The target is an ATP-binding protein from Pseudomonas aeruginosa: ELLTSFRLSLDEPSLEAALGNAVAEFGERGEVTIELDNRLQHVPLSPNEEIHVLQIVREALSNVVRHSQAQRAWVRLSSQANGQVSIAVEDDGVGFDPQQNRSGHYGLTIMQERGQTLGSQLRFEARAPHGTRVLFSFVPTALQPSAAKEPTP

The starting binder is a nanobody, numbered sequentially along its chain: QVQLQESGGGLVQAGGSLRLSCAASGRTISTYTMGWYRQAPGKERELVATISPSGYAIYADSVRGRFTIARDNAKNTVYLQMNSLNPEDTAVYYCNAVGKKSRPGSTEIYWGQGTQVTVSS

This is the structural model for those sequences.
Amino acid sequence: ELLTSFRLSLDEPSLEAALGNAVAEFGERGEVTIELDNRLQHVPLSPNEEIHVLQIVREALSNVVRHSQAQRAWVRLSSQANGQVSIAVEDDGVGFDPQQNRSGHYGLTIMQERGQTLGSQLRFEARAPHGTRVLFSFVPTALQPSAAKEPTP
Amino acid sequence: QVQLQESGGGLVQAGGSLRLSCAASGRTISTYTMGWYRQAPGKERELVATISPSGYAIYADSVRGRFTIARDNAKNTVYLQMNSLNPEDTAVYYCNAVGKKSRPGSTEIYWGQGTQVTVSS
């Protein structure tokens, strides 16, 4: 019986494939050259974690295309020795301003909610000499020692 | 075009304060993201702070809690209040303005000439 385990999953065979498709999609829509630099090495992300990462990246890229006036953007993923995964979406646009339009405000809320689900807080940094960097990082559930002890009804 | 002129730099003892000003001319800065950057001798220019048209500020970690960026669109000026200065803050401080061009997907960026800040121990 599998009634308790309907899990979201990617349509693509991997997170890397899904990210590549997202980069291609947003690059075609916009006048923005987008590079994917995926340096995750054997990180055990759950299907739910993969979906949240993908959707955060997609929302950040949507903001780049619609609001930033950027010519270039970068999607960067990496992992640390302690298992922490870091995701950054950077652009060379005009900078982040949550008050400039209603669409950008809602996208921020979506990214914050998904980040919180991963146990992370979104950070915004300014990129020199111009542009924005959206950052978040988390430790995958599979690498958290206490996760196996949680009771399930 | 936008011309930017910084002022307010100088020599100050550690623990002291300075307020930098960046006066803009040529166009109003109300739609520009304004920023302060600094370059110490032998180092690359690094971000200090930015402020969006609506007043959303972002700070480098090294200055958070000590520096405050503010804009006064009526005076066409942006400020950097620097408190609790230490010798590592010694640098030339540059103002910039980043805005949209008429063409989509393009940005324009303007820089000031810089003002020297020296913090003695």
């Amino acid at each position: 019986e599998l009634l308790t385990s309907f899990r979201l999953s990617l349509d693509e065979p991997s997170l890397e494939a899904a990210l590549g498709n997202a980069v291609a999609e947003f690059g075609e829509r916009g006048e923005v050259t987008i590079e994917l630099d995926n340096r995750l090495q054997h990180v055990p992300l759950s299907p739910n974690e993969e979906i949240h990462v993908l959707q955060i990246v997609r929302e950040a890229l949507s903001n780049v295309v619609r609001h930033s006036q950027a010519q270039r953007a970068w999607v960067r993923l990496s992992s640390q020795a302690n298992g922490q995964v870091s995701i950054a979406v950077e652009d060379d646009g005009v900078g982040f301003d949550p008050q400039q339009n209603r669409s950008g405000h809602y996208g921020l809320t979506i990214m914050q909610e998904r980040g919180q689900t991963l146990g992370s807080q979104l950070r915004f940094e300014a990129r020199a000499p111009h542009g924005t960097r959206v950052l978040f990082s988390f430790v995958p559930t599979a690498l958290q020692p206490s996760a196996a002890k949680e009771p399930t009804p | 075009q936008v011309q930017l002129q910084e002022s307010g730099g100088g020599l100050v003892q550690a623990g002291g304060s300075l307020r930098l000003s960046c006066a803009a001319s040529g166009r109003t800065i109300s739609t520009y993201t304004m920023g302060w950057y600094r370059q110490a001798p032998g180092k690359e220019r690094e971000l200090v702070a930015t402020i969006s048209p609506s007043g959303y500020a972002i700070y480098a970690d090294s200055v958070r809690g000590r520096f405050t960026i503010a804009r006064d669109n009526a005076k066409n000026t942006v400020y950097l209040q620097m408190n609790s200065l230490n010798p590592e803050d010694t640098a030339v401080y540059y103002c910039n303005a980043v805005g949209k061009k008429s063409r989509p997907g393009s940005t324009e960026i303007y820089w000031g000439q810089g003002t020297q800040v020296t913090v003695s121990s």

Every structure and every effect on binding described here is computed rather than measured.

## Mutant 1: P53T

The binder's P53, in CDR2, only grazes the target's D97 and Q100. The model suggests that P53T likely weakens binding, and the starting design remains the incumbent. The mutant cannot be placed reliably on the target. Since proline makes so little contact, its value may lie in shaping the loop.

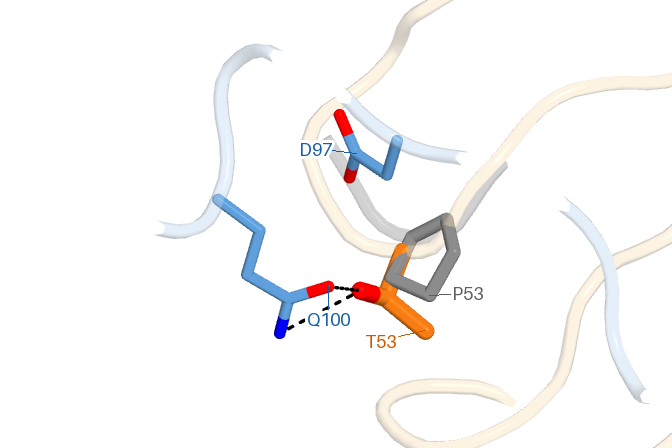
P53T beside the target's D97 and Q100, with the old side chain gray, the new one orange and target residues blue. Throughout, dashed lines are the polar contacts of just the one model drawn; the discussion ignores those that don't recur across predictions.

## Mutant 2: S52K

The binder's S52, also in CDR2, sits against the target's D97 and hydrogen-bonds to it. Built from the incumbent, the S52K variant is predicted to be much the weaker binder, and its position on the target is uncertain. Lysine could in principle pair with aspartate, but it is probably too long for a space that fits serine.

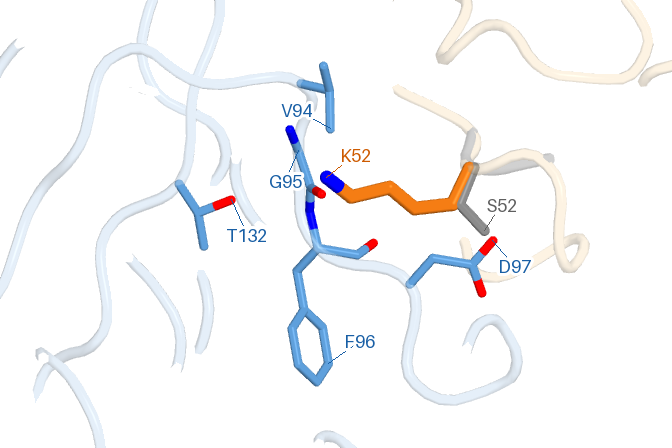
S52K laid onto the earlier design's pose, with the target's V94, G95, F96, D97 and T132.

## Mutant 3: S52N

The same serine, partner of the target's D97, now becomes asparagine. The S52N variant is expected to bind far worse. Again no dependable complex emerges. Asparagine can donate hydrogen bonds too, so both replacements suggest that the site needs serine's small size and short reach.

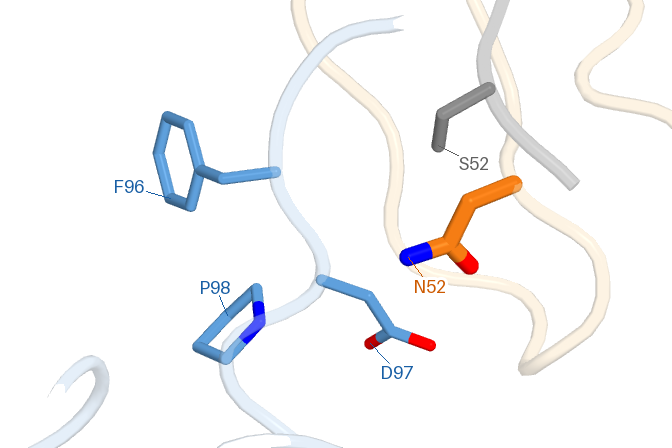
S52N with the target's F96, D97 and P98.

## Mutant 4: T33W

In CDR1, the binder's T33 hydrogen-bonds to the backbone of the target's V94. With T33W, the modelled binder holds more strongly and becomes the incumbent. Tryptophan lies against the target's V94, G95 and D97 and hydrogen-bonds to the backbone of F96. Its broad ring probably helps by covering more of this loop while still offering a donor. Elsewhere, the binder's Y56 gains contact with the target's Q99, and its T107 loses contact with G93.

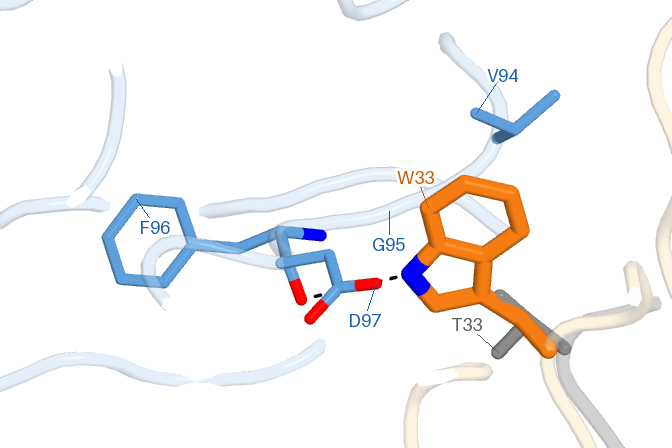
T33W with the target's V94, G95, F96 and D97.

## Mutant 5: Y56L

The binder's Y56, in CDR2, rests on the target's F96, P98 and Q99. Carrying Y56L, the binder is predicted to attach far less firmly, so tyrosine stays. The model finds no convincing arrangement for the pair. Branched leucine may fit this surface poorly, but there are no reliable contacts to confirm that.

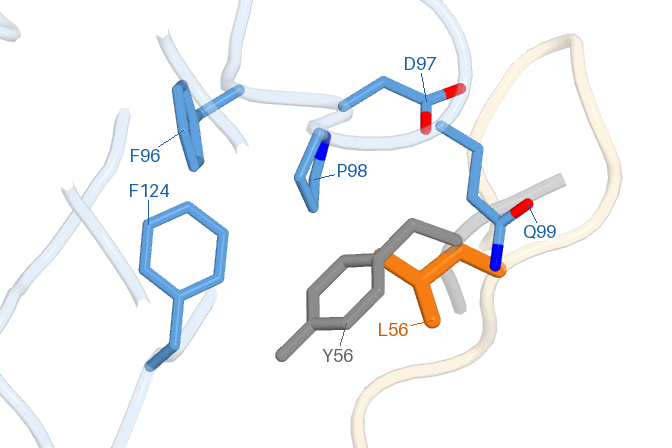
Y56L with the target's F96, D97, P98, Q99 and F124.

## Mutant 6: G105N

In CDR3, the binder's G105 makes a backbone hydrogen bond to the target's Q71. By the model's account, G105N likely enhances binding greatly, and this mutant takes over as incumbent. Asparagine hydrogen-bonds to the backbone of the target's G30 and touches A70, while its own backbone bonds to Q69 and Q71. The binder's S106 gains a backbone bond with Q69, and its T107 regains the target's G93. The new amide probably anchors a flexible stretch of CDR3.

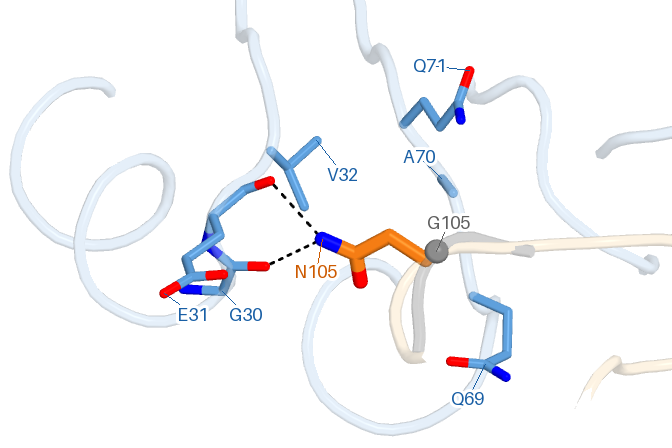
G105N with the target's G30, E31, V32, Q69, A70 and Q71.

## Mutant 7: T107I

Further along CDR3, the binder's T107 lies against the target's G93 and V94. Set beside the incumbent, the T107I variant is the stronger binder in prediction, and replaces it. Isoleucine nestles among the target's Q69, V94 and H130, although the binder's N105 no longer leans on A70. Isoleucine keeps threonine's branched shape but is larger and nonpolar, which likely fills this space better.

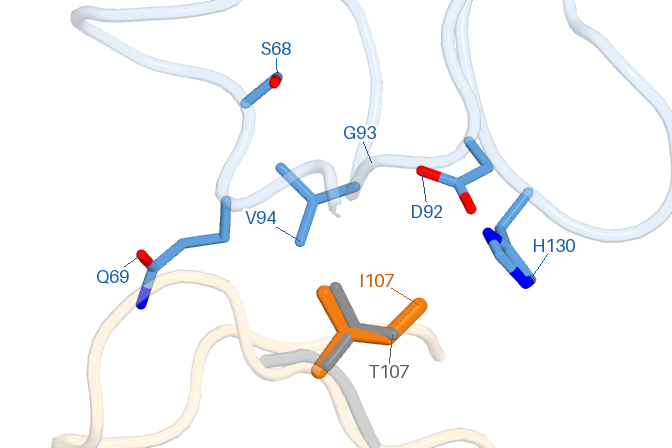
T107I with the target's S68, Q69, D92, G93, V94 and H130.

## Mutant 8: S106T

The binder's S106, between the last two sites, just brushes the target's Q69. The S106T variant is predicted to bind about as well, so the incumbent stands. Threonine makes the same faint contact, suggesting that its extra methyl group has little to press against.

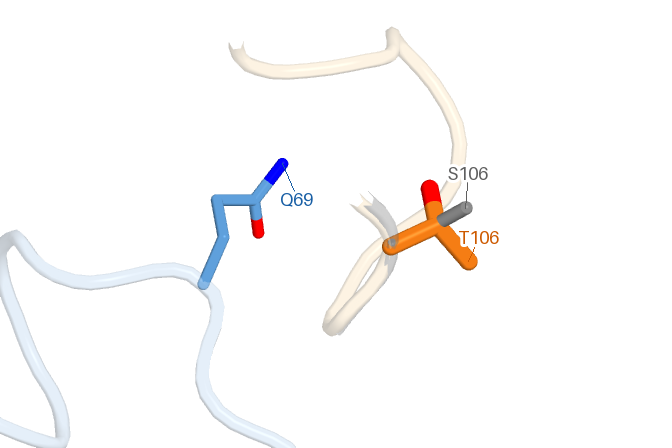
S106T beside the target's Q69.

## Mutant 9: G55D

The binder's G55, in CDR2, has no lasting contact with the target. With G55D, computed binding is about as strong as the incumbent's, and glycine is retained. Aspartate also stays clear of the target, which probably explains the tolerance. The binder's W33 and K100 gain contacts with the target's Q100 while its I58 loses F124, to no net benefit.

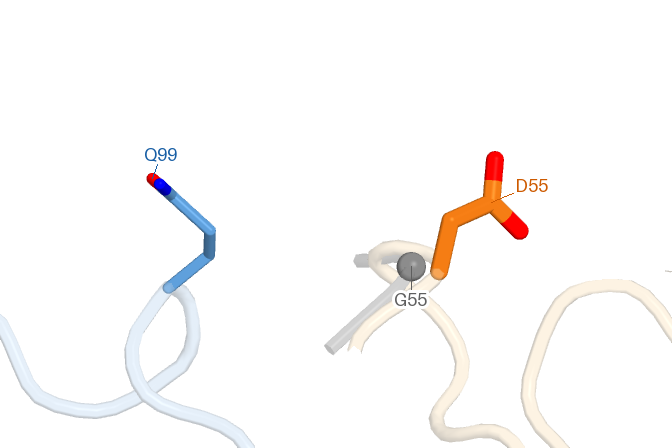
G55D with the target's Q99.

## Mutant 10: T50E

In CDR2, the binder's T50 sits against A126 on a strand of the target. Carrying T50E, the binder is expected to attach much less firmly, and the replacement is dropped. Glutamate still touches A126, but the binder's N96 loses its hydrogen bond to the backbone of the target's P129. The binder's N105 also trades a bond to the target's A70 backbone for one to E31. A likely cost is burying a longer, charged side chain with no positive partner.

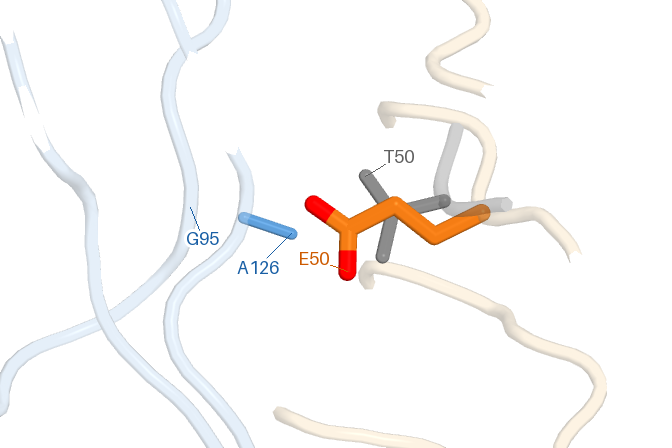
T50E with the target's G95 and A126.

## Mutant 11: V98P

The binder's V98, in CDR3, contacts the target's V94 and H130. According to the model, V98P likely diminishes binding sharply, so valine remains. No trustworthy binding geometry is found. Proline restricts the backbone and lacks an amide hydrogen, so it may distort the base of CDR3.

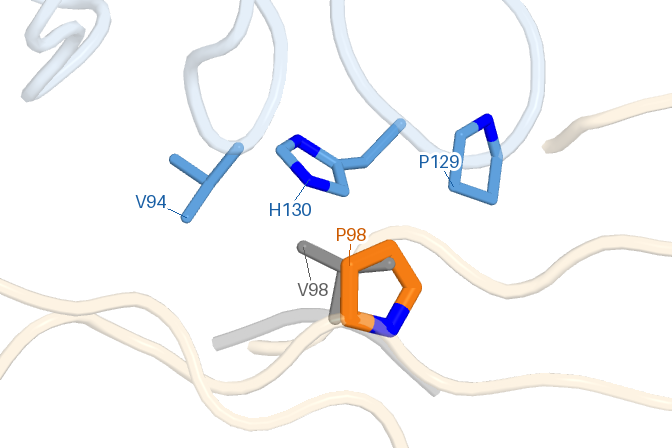
V98P with the target's V94, P129 and H130.

## Mutant 12: K100Y

In CDR3, the binder's K100 runs along the target's Q69 and V94 and hydrogen-bonds to the backbone of H67. Made from the incumbent, the K100Y variant is the weaker predicted binder and is set aside. Tyrosine keeps the contacts with Q69 and V94 but not the bond to H67. The binder's K101 and R103 lose their backbone bonds to Q69, and its N105 loses the bond to the target's G30. Lysine's tip may therefore hold the surrounding loop in place.

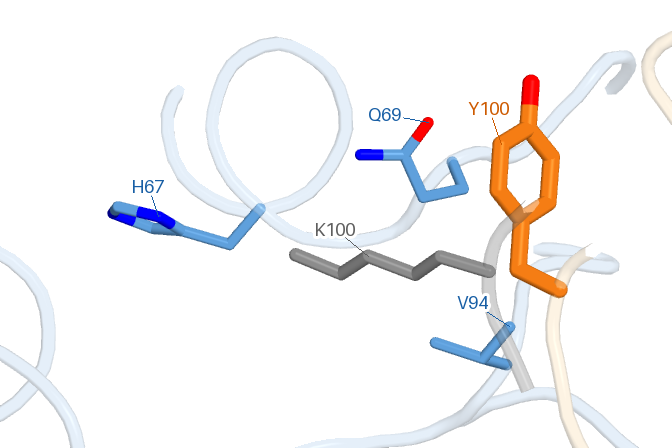
K100Y with the target's H67, Q69 and V94.

## Mutant 13: Y56N

The binder's Y56 now touches the target's F96 and P98. The Y56N variant is modelled as binding about equally well, and the incumbent is unchanged. Asparagine keeps only the P98 contact, so an aromatic ring is apparently not essential here. The contacts do not explain why leucine fared so differently, though it was tested before G105N and T107I were in place.

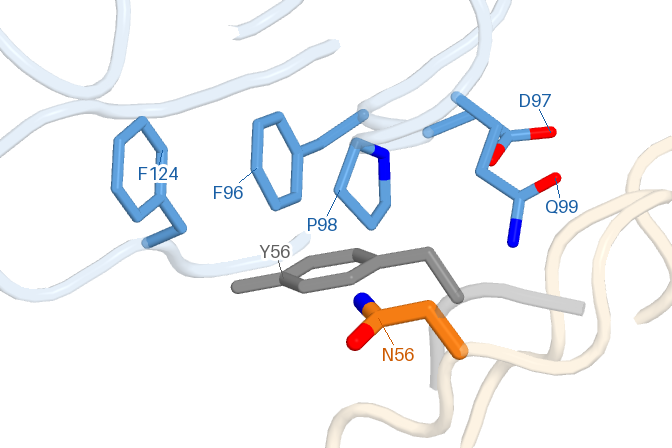
Y56N with the target's F96, D97, P98, Q99 and F124.

## Mutant 14: K100Q

The binder's K100, which reaches past the target's Q69 and V94 to H67, now becomes glutamine. With K100Q, the binder is predicted to hold more weakly than the incumbent, so lysine stays. Glutamine touches Q69 and V94 and hydrogen-bonds to Q69, but misses H67. As with tyrosine, the binder's K101 and R103 lose their backbone bonds to Q69. Both results point to lysine's long reach and charged tip.

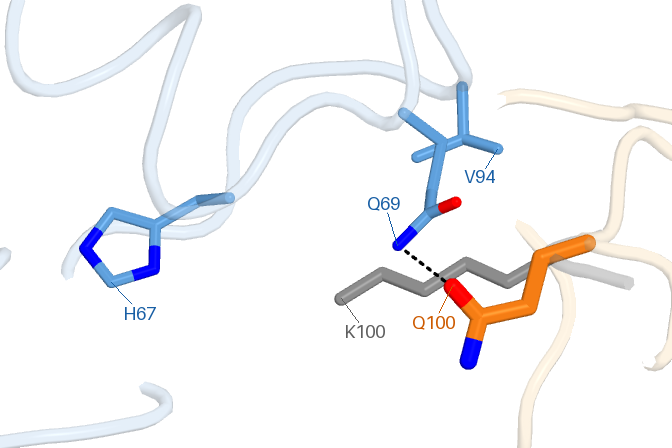
K100Q with the target's H67, Q69 and V94.

## Mutant 15: S106H

The binder's S106, in light contact with the target's Q69, now becomes histidine. Carrying S106H, the binder should attach with similar firmness in the model, and serine is kept. Histidine only skims the target's Q69 and Q71, and the binder's R103 loses its backbone bond to Q69. This side chain probably faces mostly into solvent.

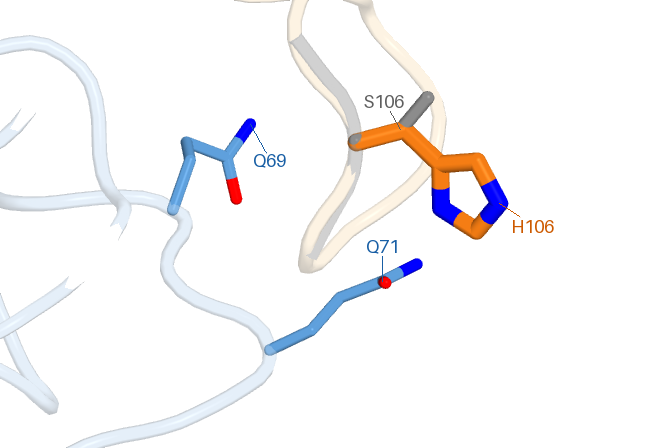
S106H with the target's Q69 and Q71.

## Mutant 16: S54G

In CDR2, the binder's S54 touches the target's Q99 and hydrogen-bonds to D97 through both side chain and backbone. From the prediction, S54G likely has little effect on binding, and it is not adopted. Glycine keeps only the backbone bond to D97, and the binder's R103 loses its bond to the target's Q69. The hydroxyl seems dispensable, perhaps because the binder's S52 also engages D97.

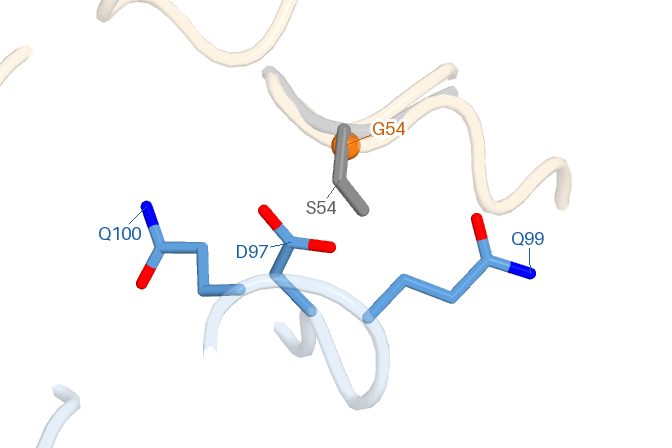
S54G with the target's D97, Q99 and Q100.

## Mutant 17: I109Q

The binder's I109, late in CDR3, rests against the target's H130. The I109Q variant is computed to be neither clearly stronger nor weaker, leaving the incumbent in place. Glutamine makes only glancing contact with the target's P129 and H130, and the binder's N96 and W111 lose hold of P129. The binder's R64 also moves away from the like-charged R123 of the target, which may offset those losses.

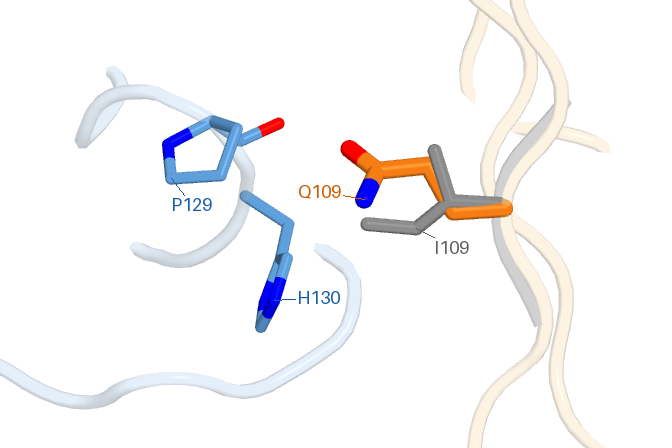
I109Q with the target's P129 and H130.

## What the predictions favor

The best design carries T33W, G105N and T107I. It has a confidently modelled interface and is predicted to bind far better than the starting nanobody.

Its sequence is: QVQLQESGGGLVQAGGSLRLSCAASGRTISTYWMGWYRQAPGKERELVATISPSGYAIYADSVRGRFTIARDNAKNTVYLQMNSLNPEDTAVYYCNAVGKKSRPNSIEIYWGQGTQVTVSS

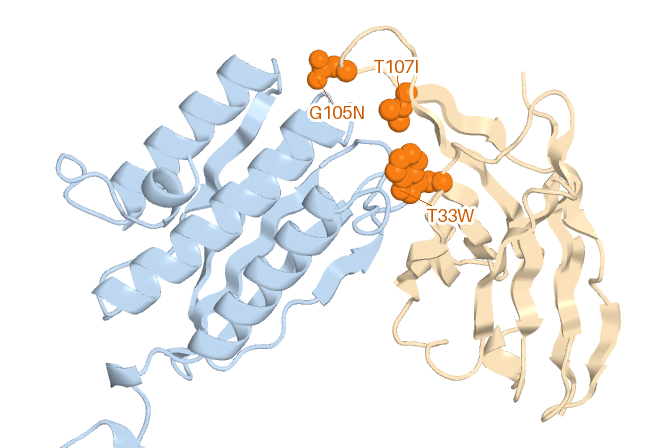
The final complex, with the target pale blue, the binder pale orange and the side chains that differ from the start as orange spheres.

Along the target's loop from V94 to D97, the predictions favor a broad aromatic donor at binder position 33 and a small serine at 52, supported by proline at 53. Around the target's Q69, they favor asparagine at binder position 105 and lysine at 100, both reaching target backbone atoms. Nonpolar, branched side chains at binder positions 98 and 107 suit the target's V94 and H130. The binder's framework residues Y37, L47, D61 and W111 also meet the target between R123 and P129, but none was varied.

Binder positions 54, 55, 106 and 109 tolerate the replacements tried without predicted gain, and 56 accepts asparagine, although leucine fared poorly in an earlier design. The predictions argue against larger side chains at binder position 52, glutamate at 50, proline at 98, and giving up either the proline at 53 or the lysine at 100.